# Reshaping a minibinder for a Chryseobacterium ACT domain protein

The target, an ACT domain-containing protein from Chryseobacterium: MKKEHKEYTITAYTEDCLGLISRINAIFSRRRISMVNFNMGPVETENIRKFVITIRETEESVQKITRQMEKQVDILEVHYHRNPYFTAIEHAS

The starting minibinder, 92 residues long: DEIAYLRGLAYWQARNLKKRQMNAFQAKDKDAQPDTRGHLEAAQLIFNAIEAAARGRVSVATVMRMIDALQRAAGLPSTEDFEYNPDDDDDD

The two are predicted to dock like this:
């Protein structure tokens, strides 16, 4: 039976700290979720940084991982959005 | 139960601290940016203490004192404003 995987973009605003990248990676790794893309934006202020993470998972999986991210003290805000262009990349020229 | 109540309260406390910081950030008011780093670090210590209390290593009363102290230090209102809903904490 096929599981319906969609592409999701997770946006997180965090305090800028060195251990956070490792902790985020551990969260995804523990759930055996591969990041399609990981982007760490510039520091928005001296202590806030934006992360944008792309995954291909079920919505249930995205909900669980974002809830776990919200529990991290250093992560101030997390939300996700489904990418409507997931199927558009299936074309080969 | 008492541990589930403490977890809910600590999450509520941490969310209020995070919202305060994000609100100031989104308003782009550099002069009003709160220094919440120490408060968020204290919130992490409270989460650690709750897990110790779940294992019987720390009293519930001690954890409540830590939570109340952080509320006072951060200028947040009394913990009586927290509306615990056991249905919201159902892990099932």

The site on the target spans strand residues Tyr13, Glu15, Ile48, Leu76 and Glu77, loops around Glu46 and Val73, and helical residues including Lys71. The binder meets it mainly with its first two helices, which carry Lys18, Gln21, Met22 and Phe25, then Arg37, Leu40, Gln44 and Phe47. All structures and binding changes here are computed, not measured in the lab.

## 1. What does D91E do in the binder's tail?

D91E leaves predicted affinity essentially unchanged. Neither aspartate nor the longer glutamate keeps a lasting contact with the target, and the starting design stays in place.

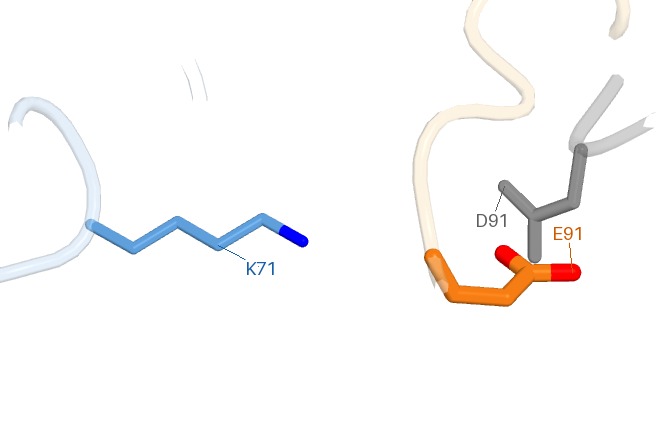
D91E near target Lys71, with the old binder overlaid on the new pose, the old side chain gray, the new one orange and target residues blue. Dashes in these pictures mark polar contacts in a single prediction; the description keeps to bonds found in a majority of the models.

## 2. How do D35E and F47L fare in the second helix?

Together they bring a large predicted gain, and both are carried forward. Binder position 35 makes no stable contact either way, while Leu47 only grazes target Val73, where Phe47 rested. The pose shifts: binder Gln21 gains a hydrogen bond to target Glu15, the Asp88 backbone gains one to target Lys71, and Phe25 leaves target Tyr13. A smaller residue at 47 may let the binder settle differently, but neither mutation is tested alone.

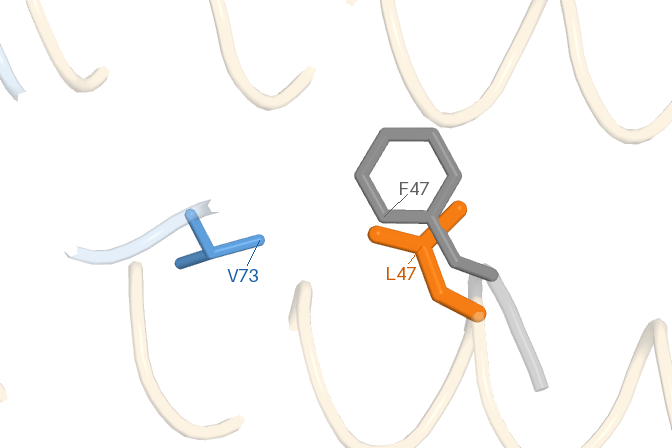
F47L beside target Val73.

## 3. What happens with F25R in the first helix?

The modelled interaction gets weaker, so Phe25 stays. Its ring lies against target Thr45 and Ile48. Arginine still reaches Ile48, touches Glu46, and adds a salt bridge to Glu15 and a hydrogen bond to the Asn47 backbone. These polar bonds apparently do not make up for the aromatic surface, perhaps because charged groups are costly to pull out of water.

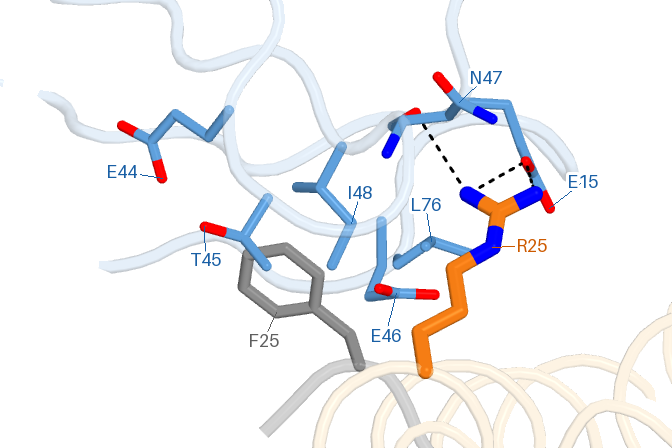
F25R among target Glu15, Thr45, Glu46, Asn47 and Ile48.

## 4. What comes of pairing K18N with Q21Y?

The pair causes a large predicted loss and is dropped. The binder can no longer be placed reliably. Its Lys18 had hydrogen-bonded to the backbone of target Glu70, Gln72 and Ile75, and its Gln21 to Glu15. Asparagine is probably too short to replace that lysine, though the bulky tyrosine could also be responsible.

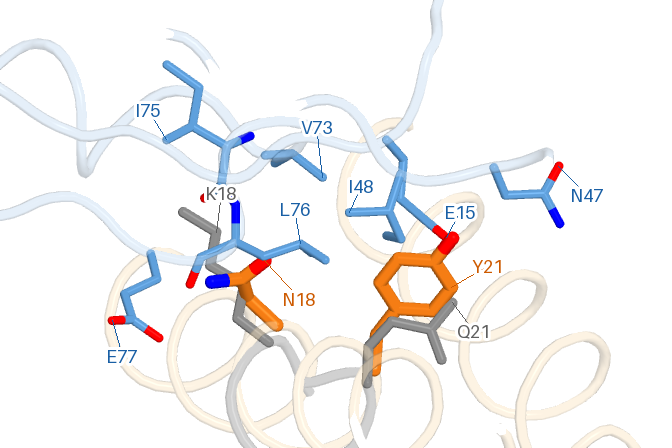
K18N and Q21Y overlaid on the earlier pose, near target Glu15, Val73, Ile75 and Leu76.

## 5. What is the effect of D88E in the tail?

Predicted affinity holds about level, and Asp88 is retained. The binder loses its backbone hydrogen bond to target Lys71, while its Lys30 gains a salt bridge to target Glu46. The changes may offset each other, or both may matter little.

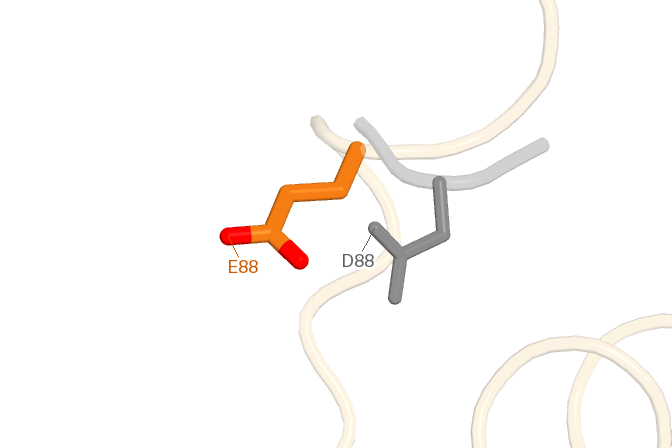
D88E, with the old binder overlaid on the new pose and no target residue close enough to draw.

## 6. How does Q33M play out in the second helix?

Q33M gives a predicted gain and joins the best design so far. Glutamine only brushes target Asn47, whereas methionine settles against Glu46 and Ile48. Binder Phe25 regains target Tyr13, and Lys30 leans on Glu46. A flexible, nonpolar side chain seems to suit this patch, even though binder Arg37 loses its salt bridge to target Asp74.

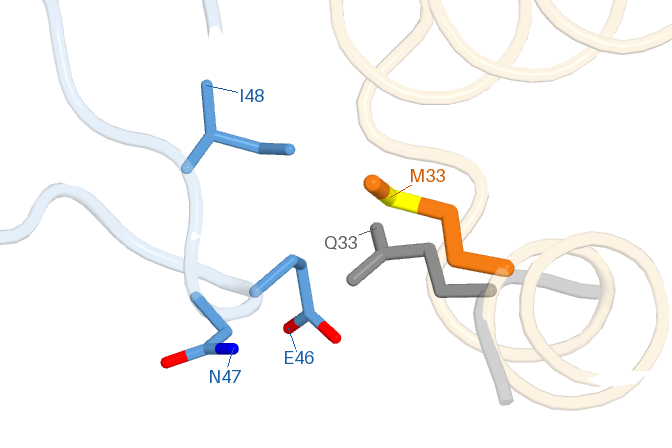
Q33M beside target Glu46, Asn47 and Ile48.

## 7. What does K19R do in the first helix?

The modelled interaction hardly changes, so Lys19 remains. Both side chains are positively charged, and neither engages the target consistently.

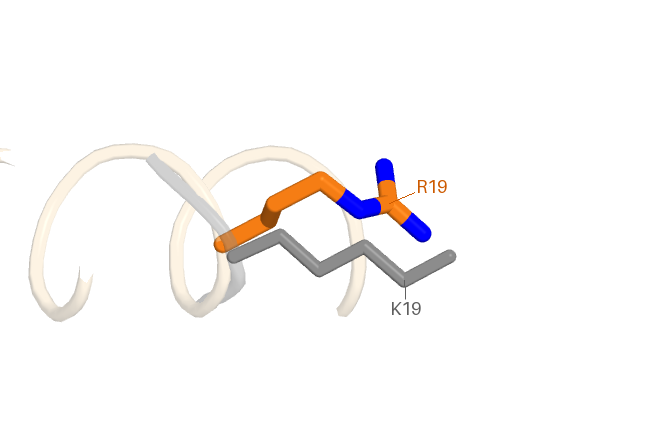
K19R, with no target residue close enough to draw.

## 8. What follows from F25V together with D87Y?

Predicted affinity falls, and neither is kept. Binder Phe25 spans target Tyr13, Glu44 and Ile48, but valine reaches only Ile48, and binder Lys30 and Met33 lose Glu46. In the tail, Tyr87 gives up the faint contact Asp87 had with target Arg67. The shrunken side chain at 25 is the likelier cause, although the pairing leaves that open.

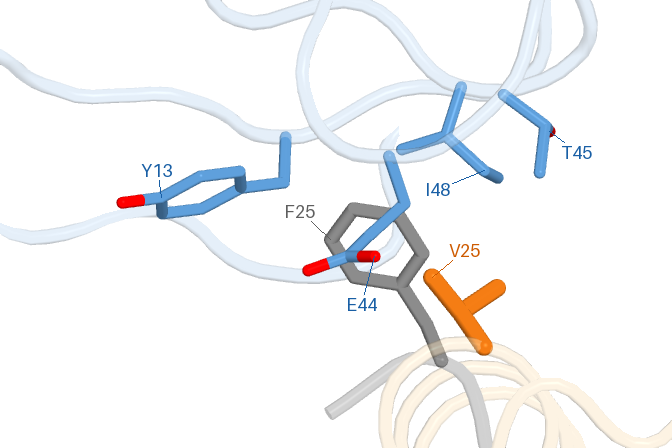
F25V near target Tyr13, Glu44 and Ile48.

## 9. How does the first helix respond to M22E?

The result is a large predicted loss, with no dependable placement of the binder, so Met22 stays. Methionine nestles against target Tyr13, Leu76 and Glu77. Glutamate would put a negative charge against a largely nonpolar patch and beside another acid, which plausibly explains the loss.

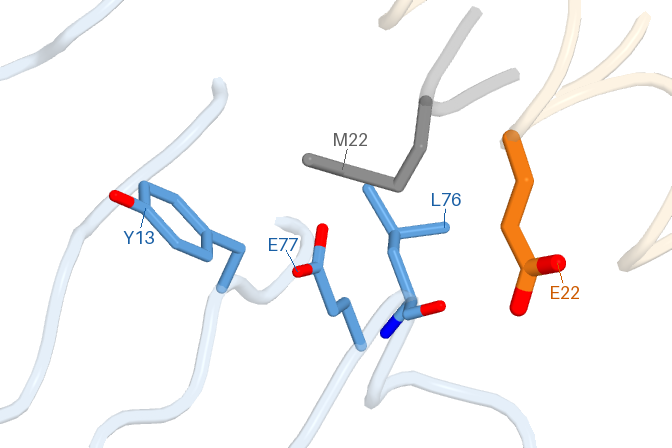
M22E beside target Tyr13, Leu76 and Glu77.

## 10. What about F25E?

The modelled interaction gets much weaker, and the mutation is discarded. The binding pose becomes uncertain, so new contacts cannot be read. Glutamate removes the ring that covered target Tyr13, Glu44 and Ile48, and its charge is probably repelled by the target's nearby glutamates.

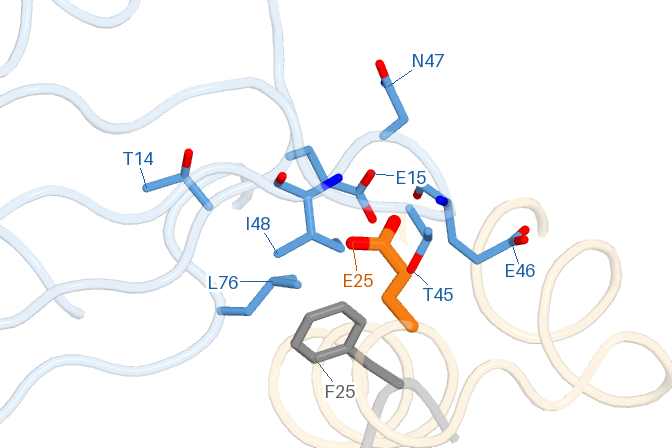
F25E overlaid on the earlier pose, near target Glu15, Glu46 and Ile48.

## 11. Where does M22H lead?

Predicted affinity falls sharply, so methionine is kept. Histidine hydrogen-bonds to the backbone of target Leu76 and touches Glu77, but loses Tyr13. Although other hydrogen bonds appear, binder Tyr11 leaves target Lys71, and Lys18 no longer lies against Val73 and Ile75. A rigid, polar ring seems a poor substitute for a pliable, nonpolar chain.

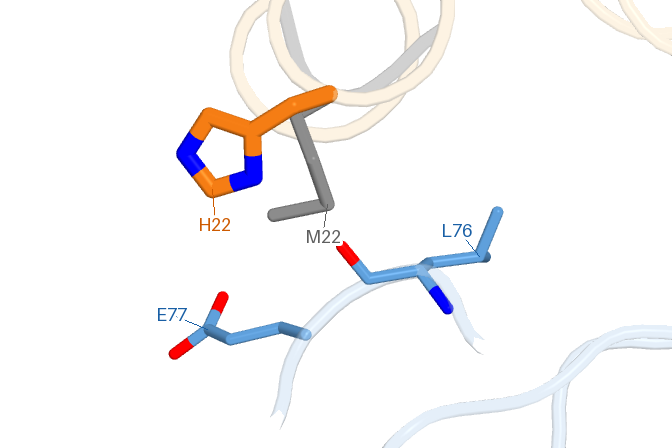
M22H near target Leu76 and Glu77, with the old binder overlaid on the new pose.

## 12. What do R37N and D92E do together?

They produce a large predicted loss, leave the pose unresolved and are set aside. Binder Arg37 forms a salt bridge with target Glu15 and hydrogen-bonds to the Glu46 backbone, while Asp92 merely skims target Arg30. Losing arginine's reach and charge is the more plausible cause, but this candidate cannot separate the two.

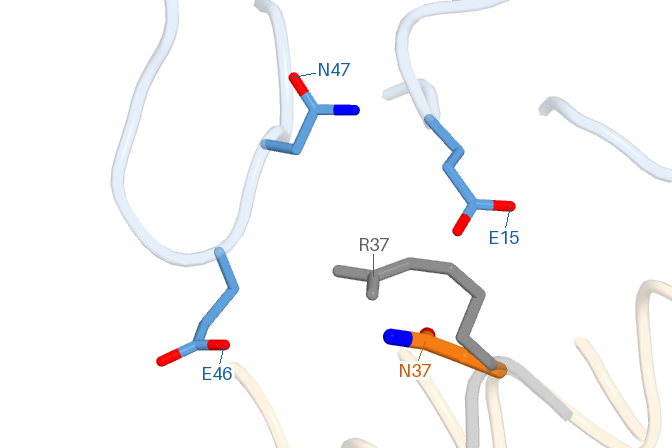
R37N near target Glu15, Glu46 and Asn47.

## 13. What does K30A change in the second helix?

There is no clear predicted gain or loss, and binder Lys30 stays. Alanine touches target Glu46 as lysine does, suggesting that the long chain and its charge add little here.

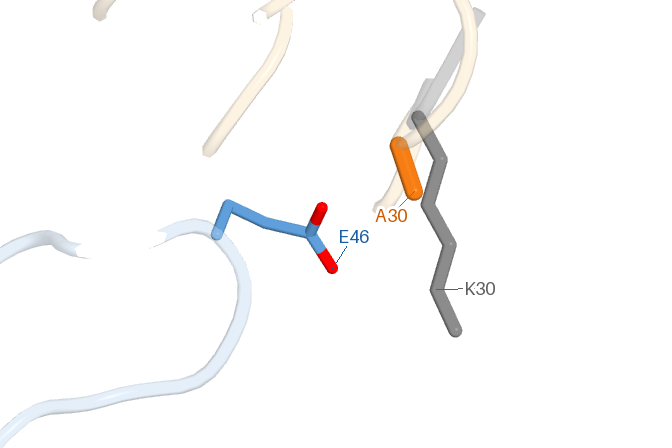
K30A beside target Glu46.

## 14. How does F25I combine with L47F?

The modelled interaction weakens greatly, and both are rejected. Binder Ile25 keeps only target Ile48, losing Tyr13 and Glu44, while the restored Phe47 rests on target Val73 again. The pose shifts, with binder Met22 losing target Glu77 and both Lys30 and Met33 losing Glu46. Either mutation could be responsible, or both.

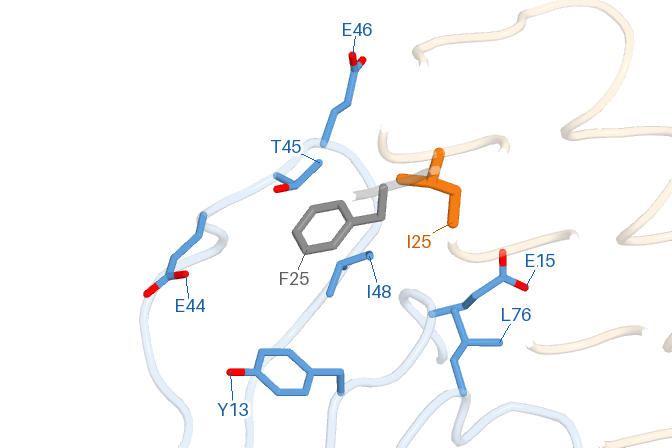
F25I among target Tyr13, Glu44, Glu46 and Ile48.

## 15. What happens with Q21L in the first helix?

Predicted affinity rises, making this candidate the best design so far. Leucine gives up glutamine's hydrogen bond to target Glu15 and keeps the contact with Leu76. Binder Phe25 gains target Glu46 but leaves Tyr13, and Met22 leaves Glu77. Pairing two leucines probably buries nonpolar surface worth more than the lost bond.

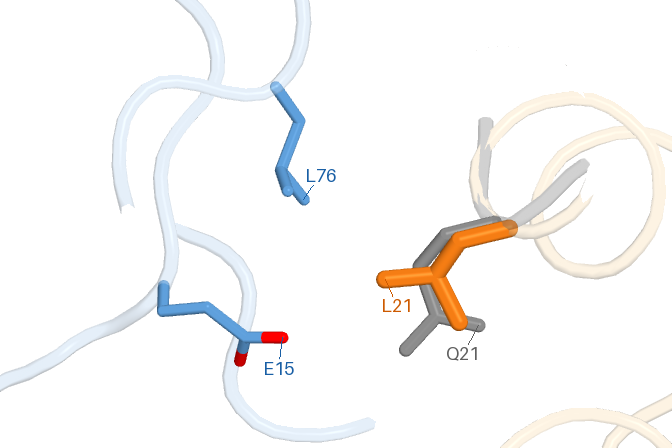
Q21L beside target Glu15 and Leu76.

## 16. What does M33Q do now?

Restoring glutamine brings a large predicted loss, so Met33 stays. Its contacts with target Glu46 and Ile48 vanish. Binder Phe25 and the hydrogen bond from Arg37 also let go of Glu46, although Lys30 forms a salt bridge with it. Methionine may help its neighbours hold this target loop.

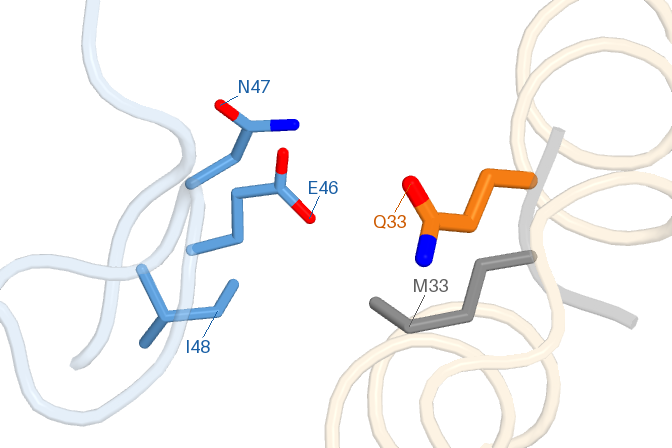
M33Q near target Glu46, Asn47 and Ile48.

## 17. How does D91E fare on the current design?

The modelled interaction stays much the same, and Asp91 is retained. Aspartate has no lasting partner, and glutamate only brushes target Arg31 and Gln68, apparently too lightly to matter.

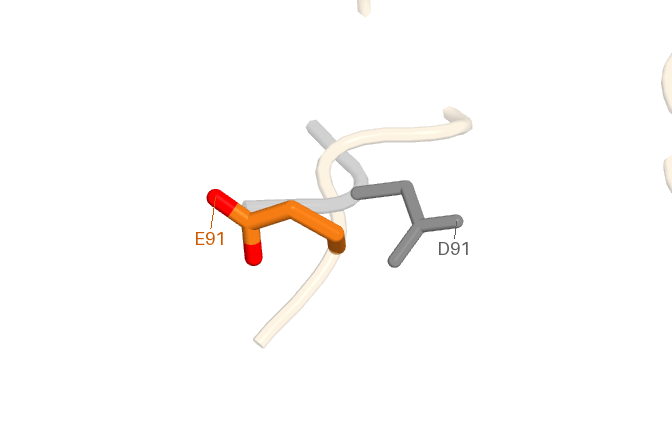
D91E, with no target residue close enough to draw.

## 18. What does M22H do alongside binder Leu21?

Predicted affinity falls steeply, and Met22 is kept. This time histidine retains target Tyr13 and hydrogen-bonds to Glu77, but loses Leu76. In both histidine candidates, a new hydrogen bond seems unable to replace methionine's nonpolar fit against Tyr13 and Leu76 together.

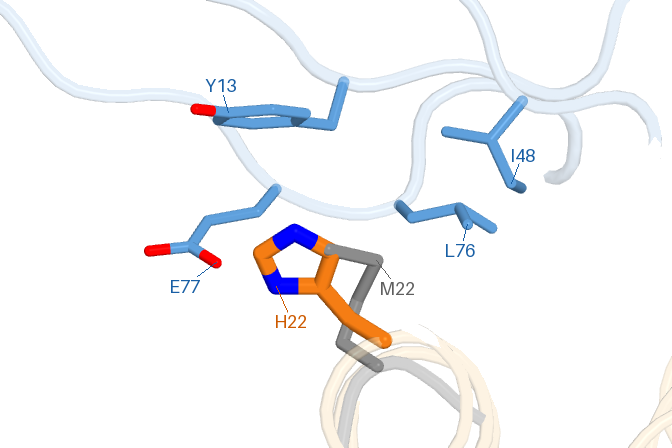
M22H among target Tyr13, Ile48, Leu76 and Glu77.

## What does this target want from a binder?

The best design overall is candidate 15, which carries Q21L, Q33M, D35E and F47L. It shows a large predicted gain over the start and a confidently modelled interface.

Its sequence: DEIAYLRGLAYWQARNLKKRLMNAFQAKDKDAMPETRGHLEAAQLILNAIEAAARGRVSVATVMRMIDALQRAAGLPSTEDFEYNPDDDDDD

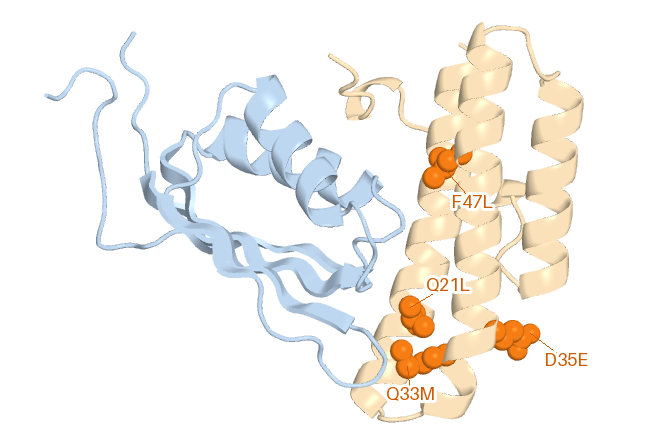
The final complex, with the target pale blue, the binder pale orange and side chains that differ from the start as orange spheres.

The predictions favor a nonpolar core on the binder: leucine at 21 against target Leu76, methionine at 22 against Tyr13 and Leu76, and phenylalanine at 25 and methionine at 33 against Glu46 and Ile48. Glu35 and Leu47 are favored as a pair.

Long, positively charged side chains flank that core, with binder Lys18 bonding to the target backbone around Gln72 and Arg37 pairing with target Glu15. Both look worth keeping, though each was replaced only alongside another mutation. Binder Tyr11 against target Lys71, and Leu40 and Gln44 against target Val73, also contribute contacts but go untested. In the tail, Asp90 and Asp92 form salt bridges with target Arg67 and Arg31, while the conservative swaps at 88 and 91 make little predicted difference.

The predictions argue against glutamate or histidine at binder position 22, either charge at 25, glutamine at 33 and, less certainly, smaller branched residues at 25. Within this core, they consistently prefer close nonpolar packing to an extra hydrogen bond or salt bridge.